The target was a glutaredoxin domain-containing protein from Nonlabens, with this sequence: MKSLFVLLFLFTRALAFSQTETSTQQETQLIVYGIDDCHYCHDSRALLDKNKVEYTFYDVDTNVAKRKEMIEGLKAASIDLKNLNMPVIKKSGRYLINDGDFDQFLEKLIPFTKDHVSKS

The starting design was a 79-residue minibinder: SREELEELLAYAQELLEVLEADTPSKIVIKWIYDMLREVAGDNRRDVDKFIHDLKEVSGSYEKMREIAKKFIAELKRKL

Structure prediction before any mutation:
Amino acid sequence: MKSLFVLLFLFTRALAFSQTETSTQQETQLIVYGIDDCHYCHDSRALLDKNKVEYTFYDVDTNVAKRKEMIEGLKAASIDLKNLNMPVIKKSGRYLINDGDFDQFLEKLIPFTKDHVSKS
Amino acid sequence: SREELEELLAYAQELLEVLEADTPSKIVIKWIYDMLREVAGDNRRDVDKFIHDLKEVSGSYEKMREIAKKFIAELKRKL
């Protein structure tokens, strides 16, 4: 009868690891959600190209499936959509959002591509 | 169907939240209109009127919020 409380407590925490299977596969992929006619999206891609960063681009104005994927992912990350601007950068379940200061967004872009979730 | 009404309600509530922002995202509003039309089903006429009424007052977020609240209330009554 000893330690049953501890095992039950650990079971609830251990089951949470099932939530990471999809995130692990996406940790290395950089996704750029944008619009083809967006100057901010063009400048973002040019900077990524200059730094030889690989990425996948989706036009979320014409690709409804990828738009829905982006919106669902932002909601799951508790990111508010009310003021959303393009582009949206995703890596490893993390997002970099254009909040209207695009120069600051570009300064953060390359560091964002090199950051990893949880270094411990 | 009930599923259609539930999806419409979810999108209409998202629209109202966007309209309450300091600088509502015009591109997100456009996408919500697209999704409302896509999931309208048997409610297509009501959805088309809703979107038309919103576009007619697009210079006033206050008026748009009033229209969205009325539409949400109507959807809830049907559910």
């Amino acid at each position: 009868m000893k330690s049953l409380f501890v095992l039950l407590f650990l079971f609830t925490r251990a089951l949470a690891f099932s939530q990471t299977e999809t995130s692990t596969q996406q940790e290395t992929q950089l996704i750029v959600y944008g619009i083809d006619d967006c100057h901010y999206c063009h400048d973002s891609r040019a900077l990524l190209d200059k730094n030889k960063v690989e990425y996948t681009f989706y036009d979320v104005d014409t690709n409804v499936a990828k738009r829905k994927e982006m919106i669902e992912g932002l909601k799951a990350a508790s990111i508010d959509l009310k003021n959303l601007n393009m582009p949206v950068i995703k890596k490893s379940g993390r997002y970099l959002i254009n909040d209207g200061d695009f120069d600051q967004f570009l300064e953060k872009l390359i560091p964002f591509t090199k950051d990893h979730v949880s270094k411990s | 169907s009930r599923e259609e009404l539930e999806e419409l309600l979810a999108y209409a509530q998202e629209l109202l939240e966007v309209l309450e922002a300091d600088t509502p995202s015009k591109i997100v509003i456009k996408w919500i209109y697209d999704m409302l039309r896509e999931v309208a089903g048997d409610n297509r006429r009501d959805v088309d009127k809703f979107i038309h009424d919103l576009k007619e007052v697009s210079g006033s977020y206050e008026k748009m919020r009033e229209i969205a609240k009325k539409f949400i209330a109507e959807l809830k009554r049907k559910l």

The site combined a helical stretch of the target with neighbouring loops. From the binder's second helix, W31 lay against target V60, R67 and M70 and hydrogen-bonded to D61, which also paired with binder K30. Binder I27 and V28 met target I35 and L84, respectively. The binder's first helix and the following loop rested on target K82 to L84, while binder E14 formed a salt bridge with target K75.

All structures and binding effects here were computed, not measured, and may be mistaken. Each trial was built on the best design so far, the baseline, and compared with it.

Trial 1 made V18L and A21N, and predicted binding was reduced. Binder V18, in the first helix, and A21, in the loop, had both rested against target K82. Larger side chains may have crowded that lysine, but the variant had no reliable pose in which to check.

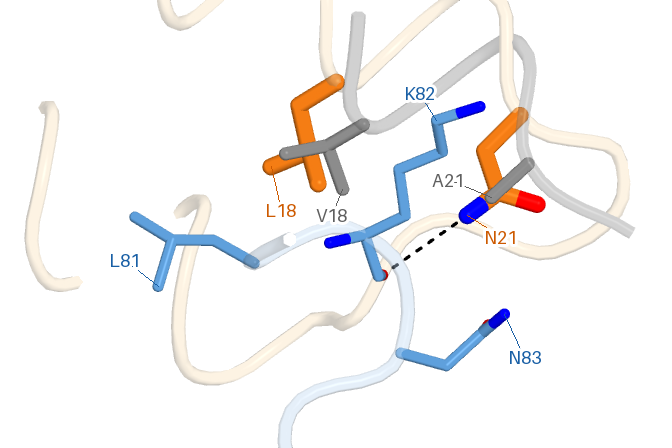
Binder V18L and A21N near target L81, K82 and N83, with old side chains gray, new ones orange and target residues blue. Dashes in these pictures mark polar contacts in a single prediction; the text counts only contacts that most of the models share.

Trial 2 combined V18Y with S25G and was far inferior by the score. Binder loop residue S25 had hydrogen-bonded to the backbone of target K82 and L84. Glycine could have loosened that loop, or tyrosine could have been too bulky beside K82; the uncertain pose left both possibilities open.

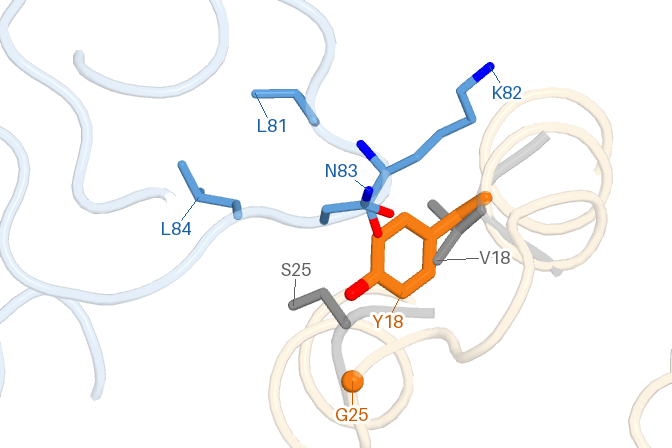
Binder V18Y and S25G, overlaid on the earlier pose, near target L81 to L84.

In trial 3, A21N and V28I made the modelled interaction much weaker. The original binder residues had touched target K82 and L84, respectively. Both replacements added bulk, perhaps where there was little room, although no dependable complex emerged to show it.

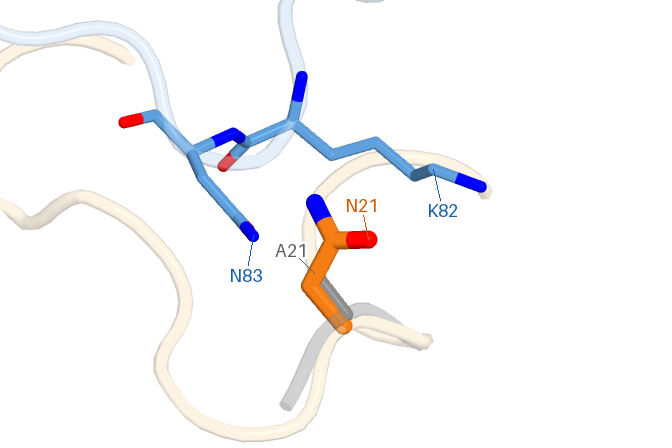
Binder A21N, overlaid on the earlier pose, near target K82 and N83.

Trial 4 introduced E14R and W31Y, and predicted binding was greatly improved. The binder shifted. Its Y31 lay against target R67, K68, I71 and E72 and hydrogen-bonded to E72, while its I27 picked up V60, D61 and R67, which the tryptophan had contacted. Tyrosine plausibly suited this helical surface by offering a ring for packing and a hydroxyl for the carboxylate. Binder R14 made no lasting contact, so the salt bridge to target K75 disappeared, as did some contacts with K82 and N83. Neither substitution could be credited alone, and both entered the baseline.

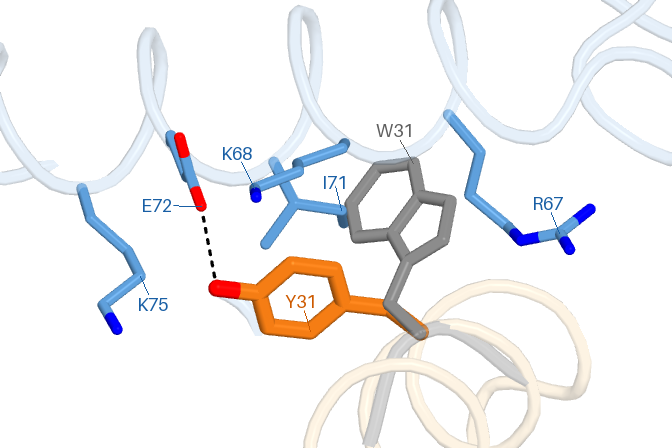
Binder W31Y near target R67, K68, I71, E72 and K75, with the old binder overlaid on the new pose.

The substitutions of trial 5, S25N and R37K, were predicted to be neutral. Binder S25 now only grazed target L84, and asparagine made a hydrogen bond to that residue's backbone without evident benefit. Binder position 37, in the second helix, had no persistent contact with either side chain. The baseline was kept.

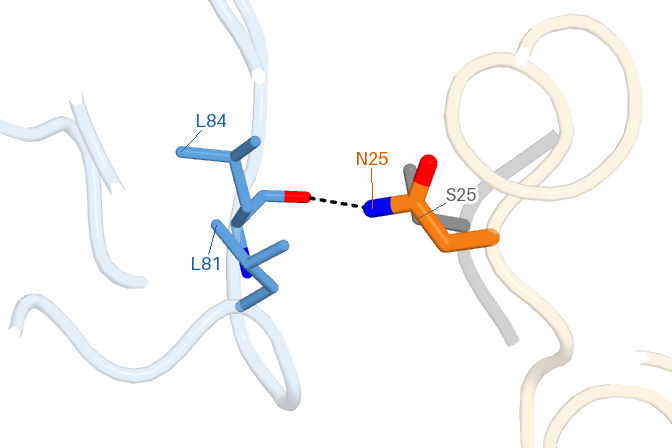
Binder S25N near target L81 and L84.

With I27V and K30R, trial 6 was inferior by the score. The shorter valine kept target V60 and R67 and touched M86, but lost I35 and D61. Binder R30 retained the salt bridge to target D61, though not the lysine's hydrogen bond to its backbone. Even conservative changes may thus have loosened the fit around D61.

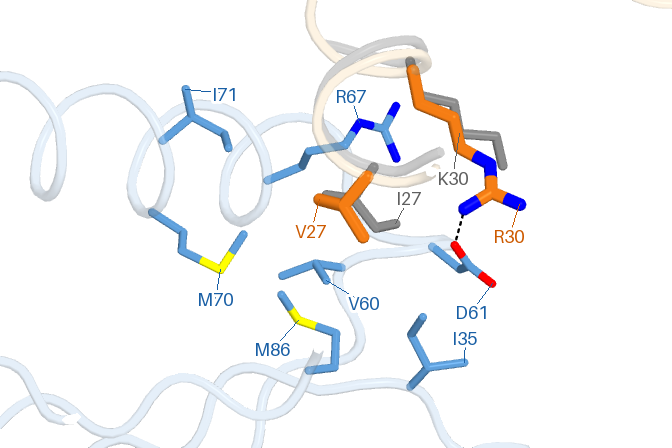
Binder I27V and K30R near target I35, V60, D61, R67 and M86.

Trial 7 paired I27V with Y31E, and predicted binding was sharply reduced, with no trustworthy pose. Glutamate removed the ring that had covered target I71 and would have brought a negative charge near target E72. That offered a likely explanation, though the smaller valine could also have contributed.

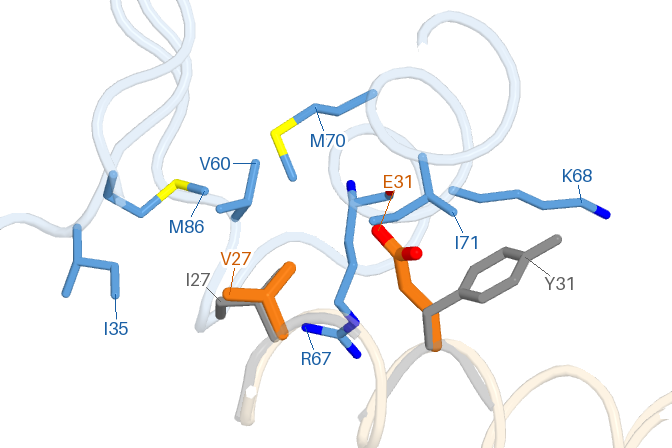
Binder I27V and Y31E, overlaid on the earlier pose, near target I35, V60, R67, K68 and I71.

In trial 8, A21R and K30E weakened the modelled interaction. Binder R21 made fuller contact with target K82 than alanine had. Binder E30 still lay against target R67, but the salt bridge and backbone hydrogen bond to D61 were gone. The result suggested that pairing with D61 mattered more than relieving the like-charge contact between K30 and R67.

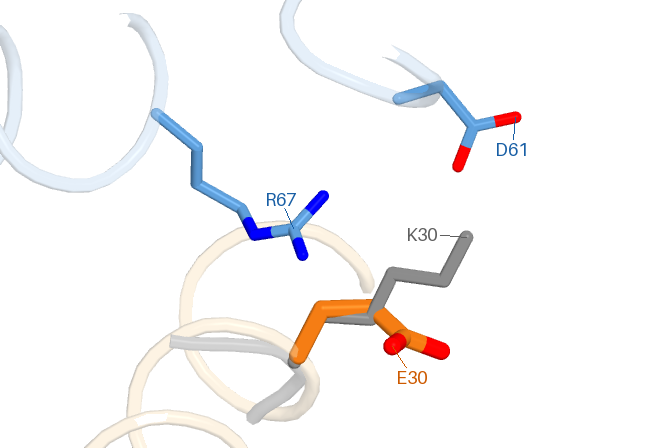
Binder K30E near target D61 and R67.

Trial 9, E17R with S25D, was predicted to be strongly deleterious. Binder E17, in the first helix, had only brushed target K82, and S25 had only brushed L84. Such light contacts did not explain the result, and the variant could not be placed reliably. An arginine near a lysine, or a carboxylate near backbone carbonyls, might have been unfavorable.

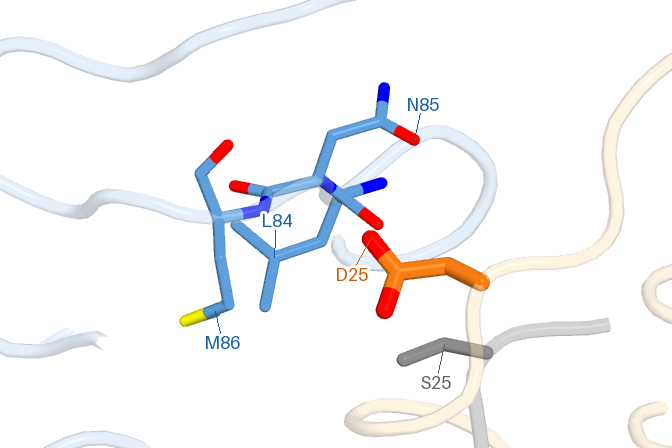
Binder S25D near target L84, N85 and M86.

Trial 10 made K30H and Y31V, and the modelled interaction became far weaker, leaving the pose uncertain. Histidine is shorter than lysine and mostly uncharged, making it a poor partner for target D61. Valine has neither tyrosine's reach nor its hydroxyl for target E72. Two neighbouring anchors were probably lost together.

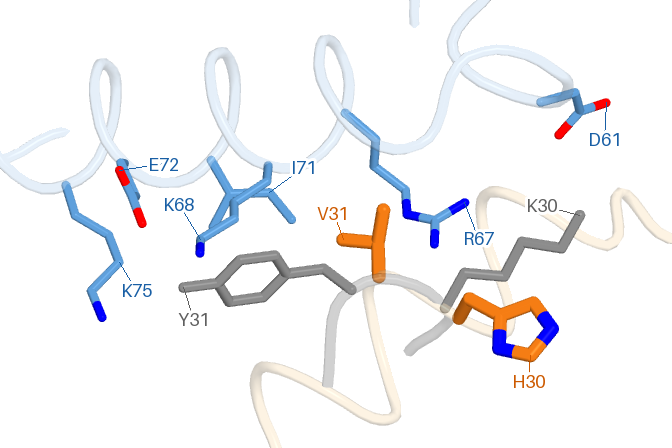
Binder K30H and Y31V near target D61, R67, K68, I71 and E72.

For trial 11, I27H and E38M, predicted binding was greatly reduced. Binder I27 had nestled among target I35, V60, D61 and R67, where a polar ring might fit poorly. Farther along the second helix, E38 had formed a salt bridge with target K68, which methionine cannot make. No convincing pose was available to separate these effects.

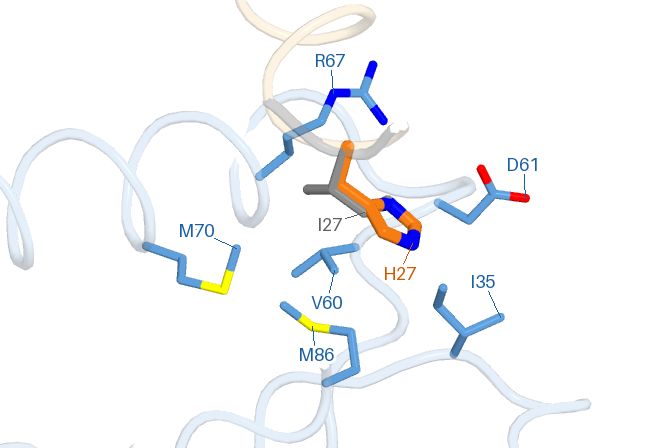
Binder I27H, overlaid on the earlier pose, near target I35, V60, D61 and R67.

Trial 12 combined E17A and K30H and was far inferior by the score. Binder H30 stayed against target R67 but lost both the salt bridge and the hydrogen bond to D61. Alanine gave up a faint contact with target K82, and binder T23 gained a hydrogen bond to N83. The loss at D61 again looked the likeliest cause.

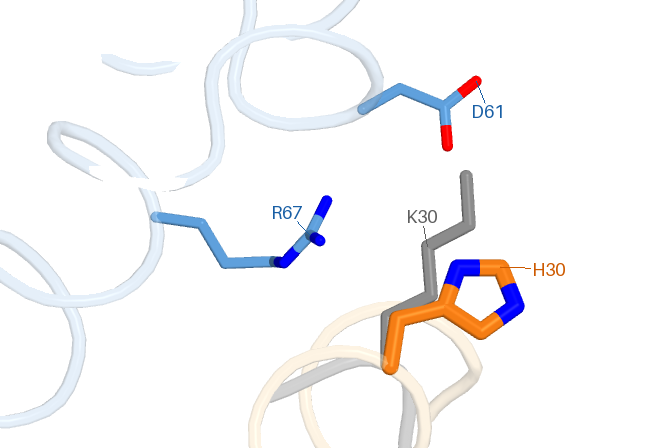
Binder K30H near target D61 and R67.

In trial 13, I27F and V28F were predicted to be highly deleterious. These adjacent binder positions had packed against the target's V60 region and L84, respectively. Phenylalanine kept their hydrophobic character, so size and shape were the more plausible problem, although the complex could not be modelled with confidence.

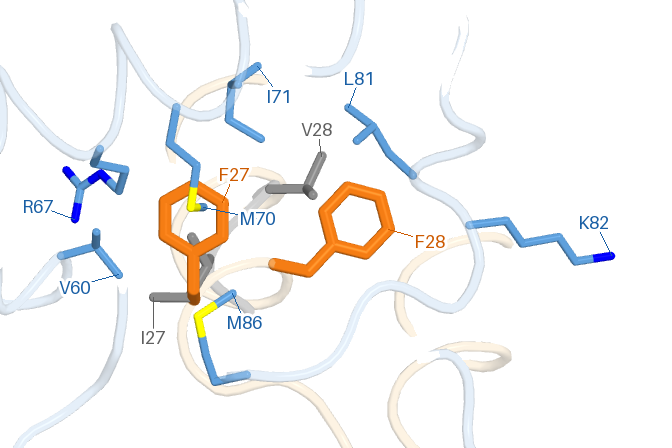
Binder I27F and V28F near target V60, R67, M70, I71, L81 and M86.

Trial 14 made R14K and Y31F, and predicted binding was reduced. Binder position 14 had no stable contact before or after. F31 kept the packing on target R67, K68 and I71 but lost E72, having no hydroxyl to donate a hydrogen bond. This was the clearest hint that the hydroxyl contributed beyond the ring itself.

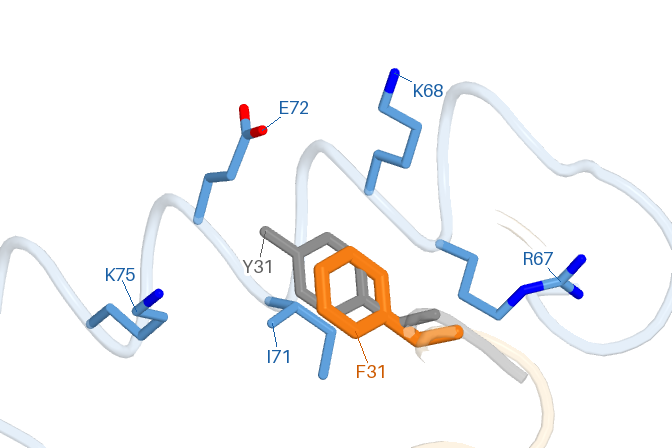
Binder Y31F near target R67, K68, I71, E72 and K75.

With D34H and E38R in trial 15, the modelled interaction grew much weaker and no credible pose remained. These acids on the binder's second helix had formed salt bridges with target R67 and K68, respectively. Removing both, and presenting an arginine to a positive patch, probably turned attraction into repulsion.

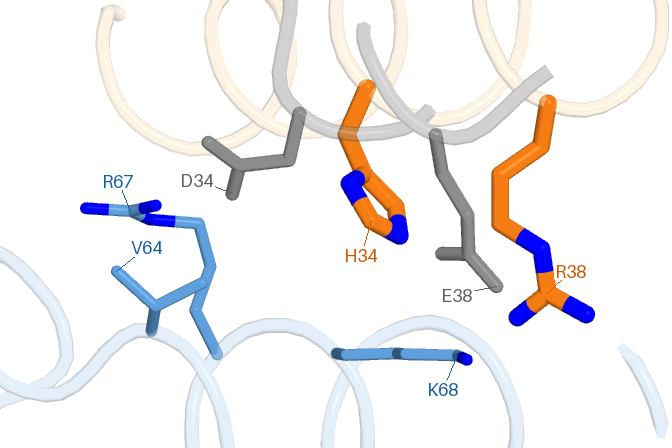
Binder D34H and E38R near target V64, R67 and K68.

Trial 16 introduced V28T and S58E and was superior by the score. Binder V28 had packed against target L84, whereas T28 lay against L81 and hydrogen-bonded to its backbone. Threonine has nearly valine's shape but adds a hydroxyl, which seemed to suit a loop with accessible backbone. Binder V18 and S25 also regained contacts with target K82, and the backbone of binder D22 bonded to N83. Binder position 58, in a loop, made no lasting contact either way, though an indirect effect was possible. Both substitutions were carried forward.

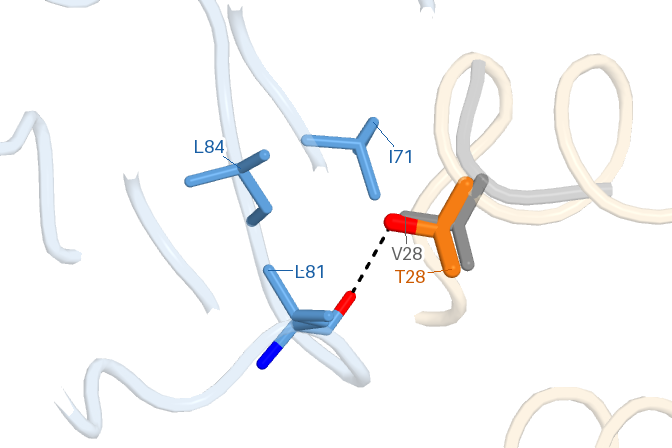
Binder V28T near target I71, L81 and L84.

In trial 17, T23W and K30E greatly reduced predicted binding and left the pose unresolved. The backbone of binder T23 had hydrogen-bonded to target N83, and a bulky tryptophan might have disturbed that loop. Glutamate at binder position 30 again replaced the partner of target D61 with a like charge.

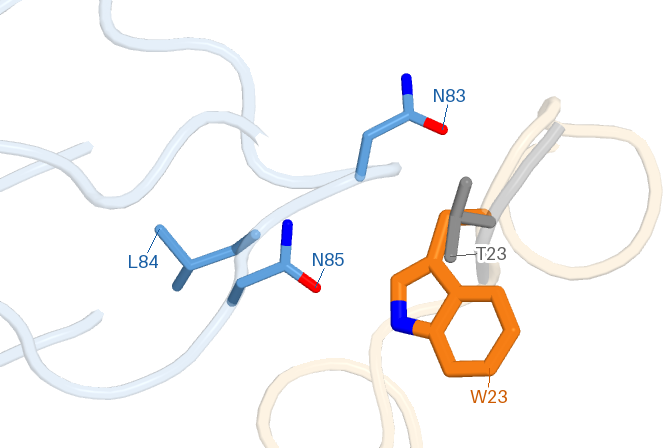
Binder T23W, overlaid on the earlier pose, near target N83, L84 and N85.

Trial 18, V18Y with T28S, was predicted to be severely deleterious. The binder moved: its Y18 had no steady contact, its S28 left target L81 and only skimmed D61, and its D22 lost the bond to N83. Serine kept a hydroxyl, so threonine's methyl group may have mattered, but V18Y had also appeared in an earlier large decline and could have been responsible.

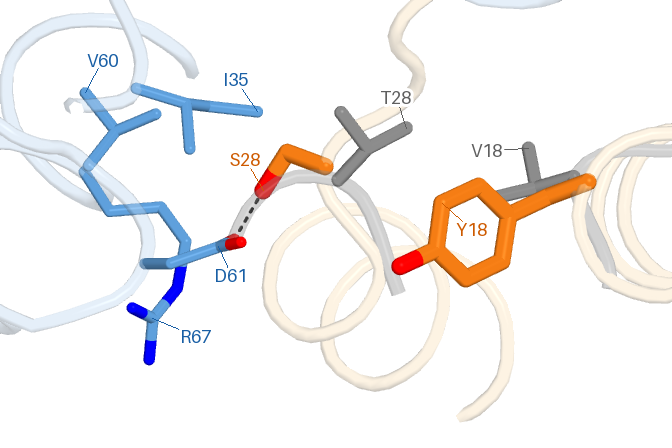
Binder V18Y and T28S near target I35, V60, D61 and R67, with the old binder overlaid on the new pose.

Trial 19 made T23S and M35E, and the modelled interaction became stronger. Binder S23 preserved the backbone hydrogen bond to target N83. On the binder's second helix, M35 had made no persistent contact, whereas E35 formed a salt bridge with target K68, despite lying near the like-charged E72. That new pair was the more visible explanation, though neither substitution was tested alone. Both were kept.

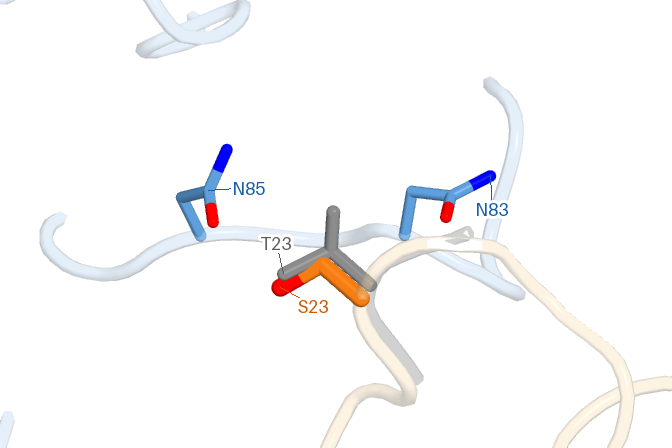
Binder T23S near target N83 and N85.

This last baseline was the best design overall, carrying E14R, T23S, V28T, W31Y, M35E and S58E. It was far superior to the start by the score, and its interface was predicted with confidence. Its sequence was: SREELEELLAYAQRLLEVLEADSPSKITIKYIYDELREVAGDNRRDVDKFIHDLKEVEGSYEKMREIAKKFIAELKRKL

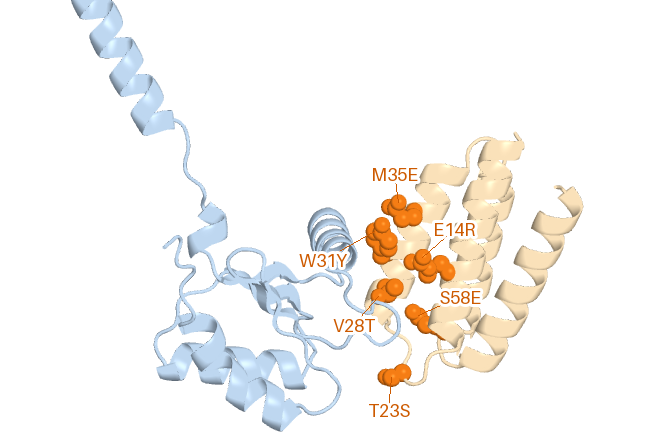
The whole final complex, with the target pale blue, the binder pale orange and side chains that differ from the start as orange spheres.

For this target, the predictions favored an interface carried mainly by the binder's second helix. Position 27 was best served by isoleucine, a branched hydrophobic side chain contacting target I35, V60, D61, R67 and M86. Position 28 suited threonine, which could both pack on target L81 and bond to its backbone. Position 30 called for lysine to pair with target D61, and position 31 for tyrosine to lie along the target helix and reach E72. Acids at binder positions 34, 35 and 38 complemented target R67 and K68. Along the target's K82 to L84 loop, the predictions favored compact binder residues at 18, 21, 23 and 25 and intact backbone hydrogen bonds.

They disfavored bulky rings at binder positions 18, 23, 27 and 28, glycine or aspartate at 25, replacing K30, removing the ring or hydroxyl of Y31, and taking away the acids facing target R67 and K68. Because substitutions always came in pairs, each of these preferences remained an inference.